A tryptophan on a loop, with a phenylalanine beside it, marks one edge of the binding site on this thioesterase from Streptomycetaceae. The site continues across a helix to a strand and the loop that follows it.

Target sequence: MAEPYAPATGWFLGLCGPLEVDGDAARAELVLPAGDLTGAGPLIAVEAMHQIACRLAARARGANRCVPARIDELEITDEAVAPAGAVLEARLLRSGRLSTVRASLSVQGRVHSSATVRTQEVT

The starting design is a 79-residue minibinder: SKEERLRRIAEPIVEWAKIYKGVELGLSVILKIMKAMGIGKDTADDIYKLLEDFEFKDEDAEKLADKIAKLLEKDEEDN

Structure prediction before any mutation:
Amino acid sequence: MAEPYAPATGWFLGLCGPLEVDGDAARAELVLPAGDLTGAGPLIAVEAMHQIACRLAARARGANRCVPARIDELEITDEAVAPAGAVLEARLLRSGRLSTVRASLSVQGRVHSSATVRTQEVT
Amino acid sequence: SKEERLRRIAEPIVEWAKIYKGVELGLSVILKIMKAMGIGKDTADDIYKLLEDFEFKDEDAEKLADKIAKLLEKDEEDN
């Protein structure tokens, strides 16, 4: 399977677990790295939303790789991201070489963050 | 330690800059995220300028993360 968007290196590589895809929608568990994550919650949330969005867009296109190009309607709470009960969801709104994905992170059943992610297919 | 924690925050910012410098509206997203993290405006602007000036193909990204971590440390002292 082609490698979807992921950061090249770093402790936050692979924040988005395996995708469960149903049509235009995807769901995945958030995968947190070990160590002290104090203060990193918003960074983790946005990166995870980028990852699920790019993976869904790439799957819909049969593409090797999509990268984030833009983020709109970004809403983030300042709450900590819990080590358990964190779920990523995404819905493909438009598929193409430029795709639009609505993504969210929920923690313990409450929405922590959401965004509209624009992705660009890399050929 | 405090230094380790701040370095762990700085590293993702550098990784994001690697991605976003090549795309439209790139580094401005990092400003939004830093504001959501509660980072002070002056510190966020300083980090943004470091990222804007940095040449990833020719320069040491680890030194950039060190500089960002120091700015974050100063920001916490000012809060």
């Amino acid at each position: 399977m082609a490698e979807p968007y992921a950061p090249a290196t770093g402790w936050f590589l692979g924040l988005c677990g395996p995708l469960e895809v149903d049509g235009d929608a995807a769901r995945a568990e958030l995968v947190l790295p070990a160590g002290d994550l104090t203060g990193a919650g918003p960074l983790i949330a946005v990166e995870a939303m980028h990852q699920i969005a790019c993976r869904l867009a790439a799957r819909a296109r049969g593409a090797n790789r999509c990268v984030p190009a833009r983020i709109d309607e970004l809403e983030i709470t300042d709450e900590a991201v819990a080590p358990a009960g964190a779920v990523l969801e995404a819905r493909l709104l438009r598929s193409g070489r430029l795709s639009t994905v609505r993504a969210s992170l929920s923690v313990q059943g409450r929405v922590h963050s959401s965004a509209t992610v624009r992705t660009q297919e890399v050929t | 330690s405090k230094e380790e924690r701040l370095r762990r925050i700085a590293e993702p910012i550098v990784e994001w800059a690697k991605i976003y410098k090549g795309v439209e509206l790139g580094l401005s997203v990092i400003l939004k995220i830093m504001k959501a993290m509660g980072i002070g405006k002056d510190t966020a602007d300083d980090i943004y300028k470091l990222l804007e000036d940095f040449e990833f193909k020719d320069e040491d990204a680890e030194k950039l993360a060190d500089k960002i971590a120091k700015l974050l440390e100063k920001d916490e002292e000012d809060n």

All structures and outcomes here are computed predictions, and none has been tested at the bench.

At the start, the binder's first helix lies against target W11, F12 and L43, while its second covers target P42, V46, I71, L74 and I76. Each step makes substitutions in the template, meaning the best design so far, and is compared with it.

## Step 1: I9Q/W16T

What happens when two hydrophobic residues in the binder's first helix turn polar, with I9Q/W16T?

Result: Predicted binding is about the same, so the template stays. Binder W16 rests on target L43, V46 and E47 and hydrogen-bonds to E47, whereas threonine only grazes L43. Binder Q9 gains a hydrogen bond to the backbone of target T38, and binder I13 settles against L43, which may offset the loss.

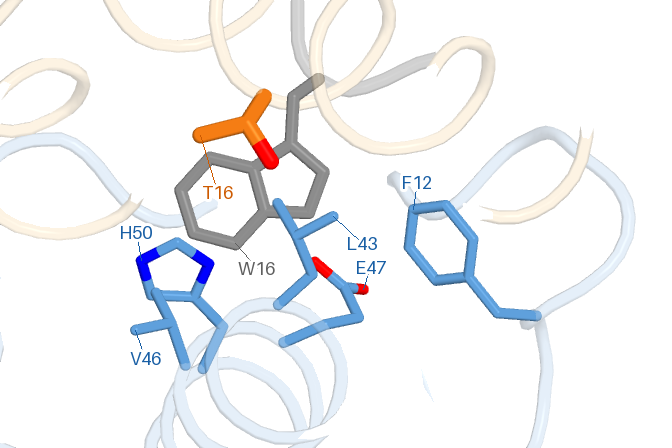
W16T, with the old side chain gray, the new one orange, and target F12, L43, V46, E47 and H50 blue. Dashes in these pictures mark polar contacts in a single prediction; the text follows the consensus of the predictions, so the two can differ.

## Step 2: K32R

Does K32R, exchanging one positive side chain for another in the second helix, matter?

Result: There is little change in predicted binding, and lysine stays. It lies against target L74, which arginine hardly reaches, and binder A36 also loses contact with target I76.

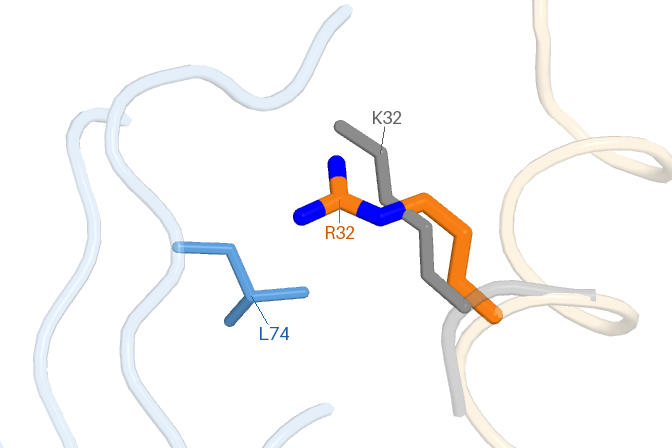
K32R beside target L74.

## Step 3: A36M

How does a longer side chain fare one turn further along, with A36M?

Result: Predicted binding holds level, and the substitution is set aside. Alanine touches target P42 and I76, while methionine keeps only I76.

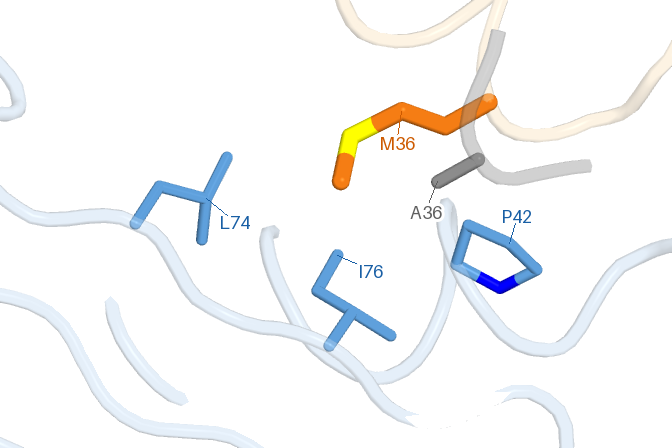
A36M with target P42, L74 and I76.

## Step 4: I13R

What does I13R do by placing a charge in the first helix?

Result: Predicted binding is far weaker, so isoleucine remains. It only brushes target L43, and the variant cannot be placed reliably on the target. A long, charged side chain may be hard to accommodate beside that hydrophobic residue.

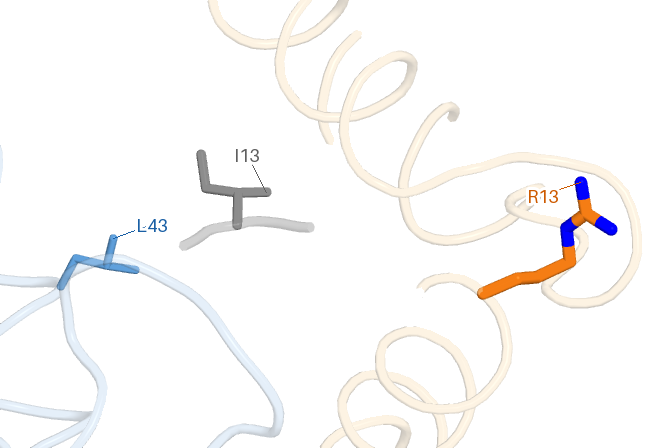
I13R, overlaid on the template's pose, near target L43.

## Step 5: K32M

What if K32M removes the binder lysine's charge but keeps a long side chain?

Result: The variant matches the template in predicted binding and is not adopted. Methionine leans on target L74 as lysine does, suggesting that this contact needs no charge.

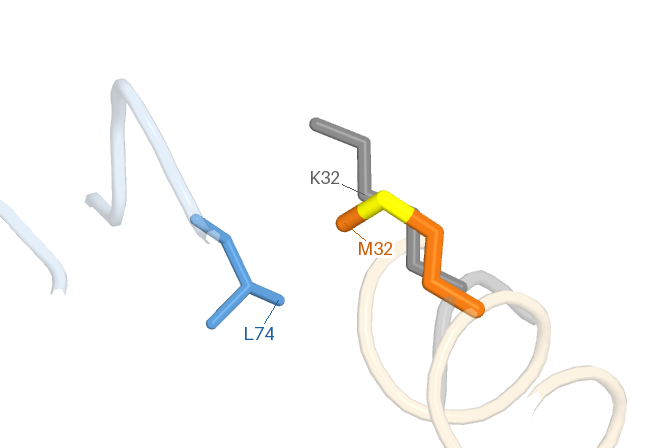
K32M next to target L74.

## Step 6: R5E

How does the first helix respond to the charge reversal R5E?

Result: Predicted binding scarcely moves, and the template is unchanged. Arginine touches target D36 and T38, while glutamate finds no lasting partner, so those contacts appear dispensable.

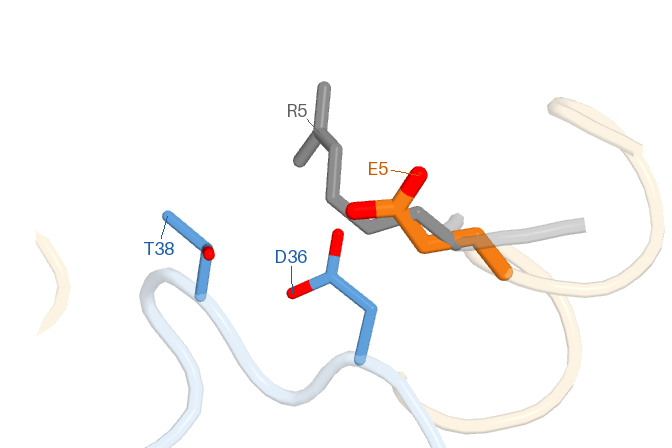
R5E with target D36 and T38.

## Step 7: E11N/W16S

What follows when E11N/W16S puts two small polar residues in the first helix?

Result: Binding is predicted to be weaker, and both are dropped. Binder position 11 loses a faint touch on target W11 and F12. Serine merely skims target F12 and L43, giving up tryptophan's broad contact with the target helix. That seems the likelier cause, though the pair is not separated.

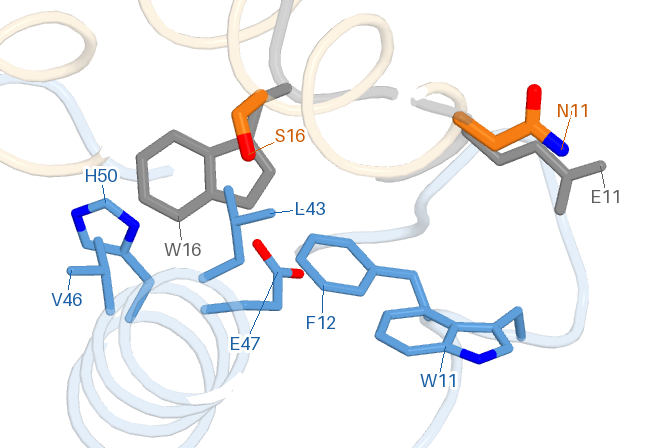
E11N/W16S with target W11, F12, L43, V46, E47 and H50.

## Step 8: I33F/A36E

What comes of adding a ring and a negative charge to the second helix, with I33F/A36E?

Result: The pair weakens predicted binding and is discarded. In the template, binder I33 and A36 together cover target P42, V46 and I76. The variant has no trustworthy pose, so bulk, charge or both could be responsible.

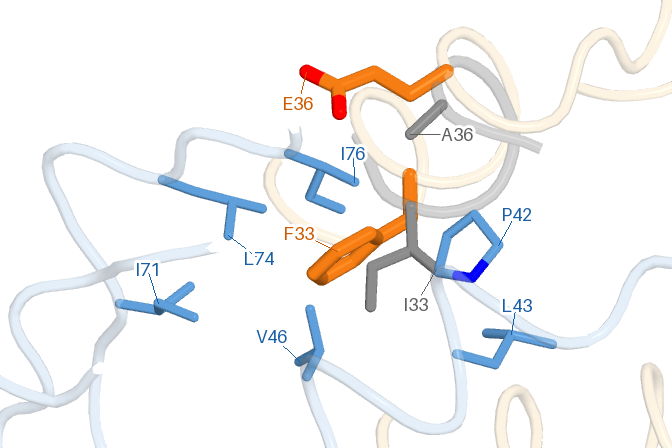
I33F/A36E among target P42, L43, V46, I71, L74 and I76.

## Step 9: M37W

And if M37W trades a flexible side chain in the second helix for a broad aromatic one?

Result: Predicted binding becomes much weaker, and methionine is retained. It fits against target P42 and L43, whereas the variant finds no dependable placement. The rigid rings are plausibly too large for this spot.

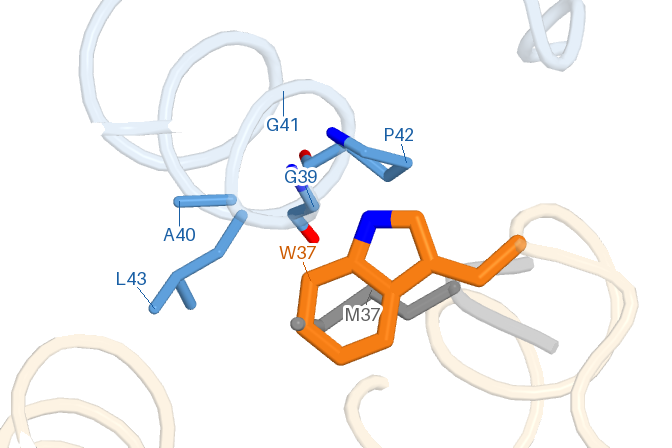
M37W with target G39, A40, G41, P42 and L43.

## Step 10: L25I

Does shifting a side-chain branch, with L25I, affect the loop between the binder's first two helices?

Result: Predicted binding is essentially unchanged, so leucine stays. It rests on target R70, which isoleucine only brushes.

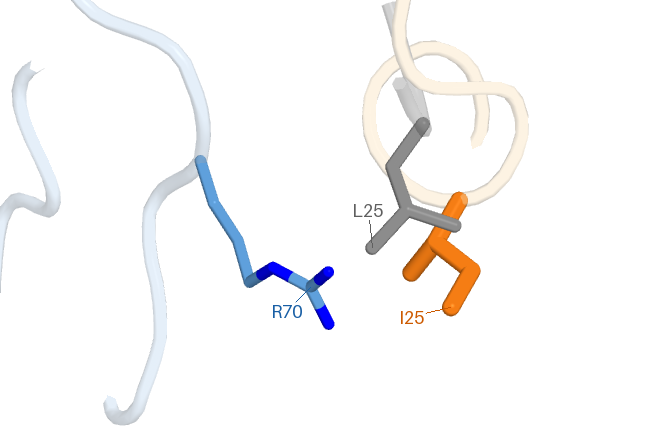
L25I beside target R70.

## Step 11: L25V

What about a shorter residue there, with L25V?

Result: Again predicted binding is similar, and the template stands. Valine lightly touches target R70, I71 and D72, while binder E24 gains a salt bridge to R70 that may make up for the looser packing.

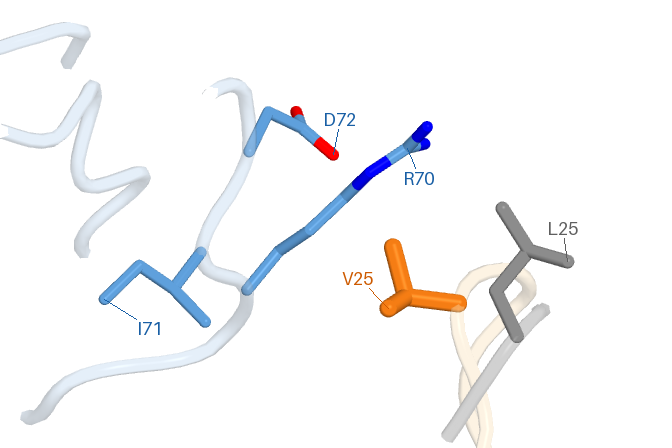
L25V, with the old binder overlaid on the new pose, near target R70, I71 and D72.

## Step 12: P12A

What is the effect of P12A, in the first helix opposite the target's aromatic loop?

Result: Predicted binding is far stronger, and this variant becomes the template. Proline contacts target W11, F12 and L43, while alanine keeps only W11. Elsewhere, binder Y20 and L25 gain packing against target P68 and I71 respectively, and binder W16 lets go of target E47.

These contacts alone do not explain so large a gain. Proline lacks the backbone NH used in helical hydrogen bonds, so replacing it may let the helix form and sit more favorably.

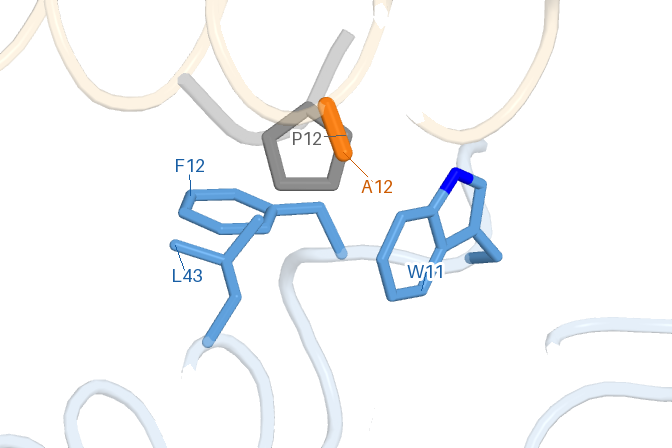
P12A with target W11, F12 and L43.

## Step 13: Y20K/E55D

How do a lysine in the first helix and a shorter acid in a binder loop, Y20K/E55D, compare?

Result: Stronger predicted binding carries both into the template. Binder Y20 hydrogen-bonds to target E47 and H50 and touches P68. Lysine forms a salt bridge with E47 and hydrogen-bonds to target Y5 and H50. Binder R8 also pairs with target D36, and binder E24 makes a backbone hydrogen bond with target A69.

Neither acid at position 55 has a steady target contact, so lysine is the likelier contributor, although it is not tested alone.

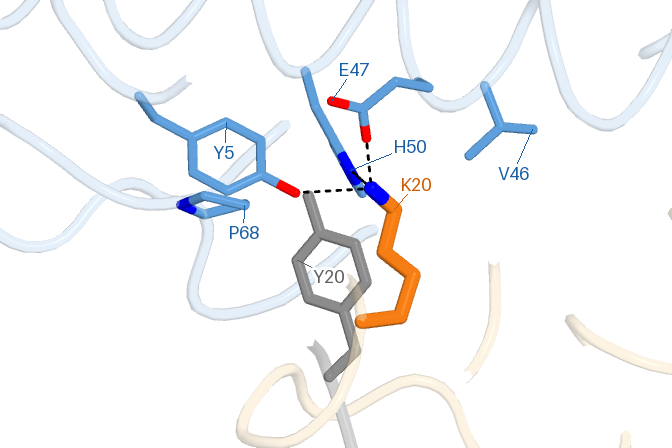
Y20K among target Y5, V46, E47, H50 and P68.

## Step 14: W16N

What happens when binder position 16 changes by itself, with W16N?

Result: Predicted binding is much weaker, so tryptophan stays. It spans target F12 and L43, whereas asparagine reaches only L43, and binder E15 and I19 lose F12 too. A small polar side chain probably covers this hydrophobic patch poorly.

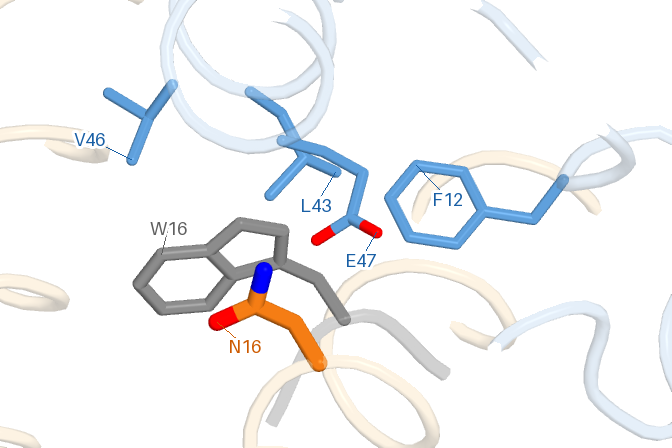
W16N with target F12, L43, V46 and E47.

## Step 15: A12R

How does a long, charged side chain fare at binder position 12, with A12R?

Result: The substitution strengthens predicted binding and joins the template. Like alanine, arginine lies against target W11. Binder R8 leaves that ring, and binder W16 gains target V46. Arginine suits helices and can lie favorably along aromatic rings, which may explain the gain.

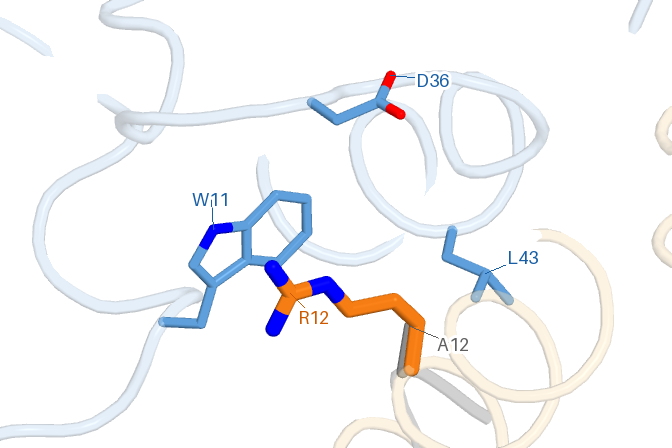
A12R near target W11, D36 and L43.

## Step 16: W16F

What does a smaller aromatic side chain do, with W16F?

Result: Predicted binding is comparable, and the template keeps tryptophan. Both residues cover target F12, L43 and V46, suggesting that hydrophobic coverage matters more than the particular ring.

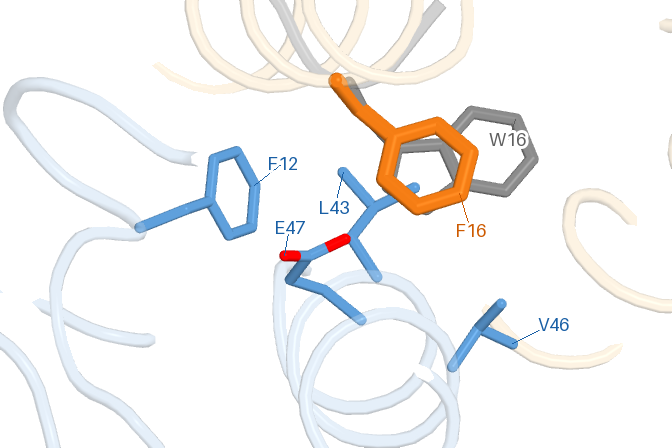
W16F with target F12, L43, V46 and E47.

## What the target wants

The best design comes from step 15. It carries P12R/Y20K/E55D relative to the start, and its predicted binding is far stronger.

Final sequence: SKEERLRRIAERIVEWAKIKKGVELGLSVILKIMKAMGIGKDTADDIYKLLEDFDFKDEDAEKLADKIAKLLEKDEEDN

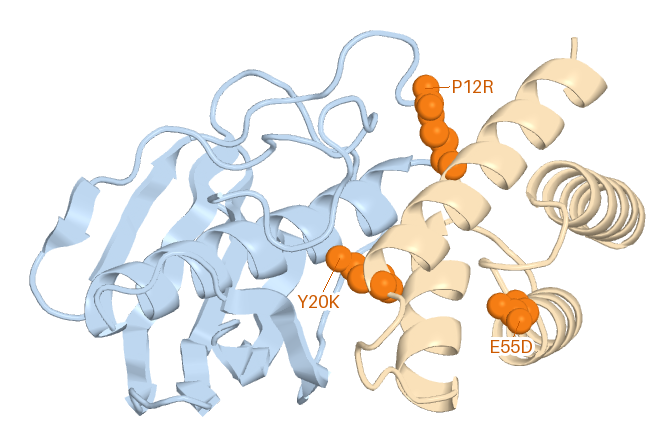
The final complex, with the target pale blue, the binder pale orange and side chains that differ from the start as orange spheres.

In the binder's first helix, the predictions favor arginine at position 12 against target W11, with alanine next and proline far behind. They favor an aromatic residue at 16 over target F12, L43 and V46, and probably lysine at 20 beside target E47 and H50. In the second helix, they support keeping the nonpolar I33, A36 and M37 around target P42, with methionine also tolerated at 36. Binder positions 5, 25 and 32 accept the substitutions tried.

The predictions argue against arginine at binder position 13, tryptophan at 37 and the I33F/A36E pair. Small polar residues at 16 are also a risk: only threonine, accompanied by I9Q, holds predicted binding level.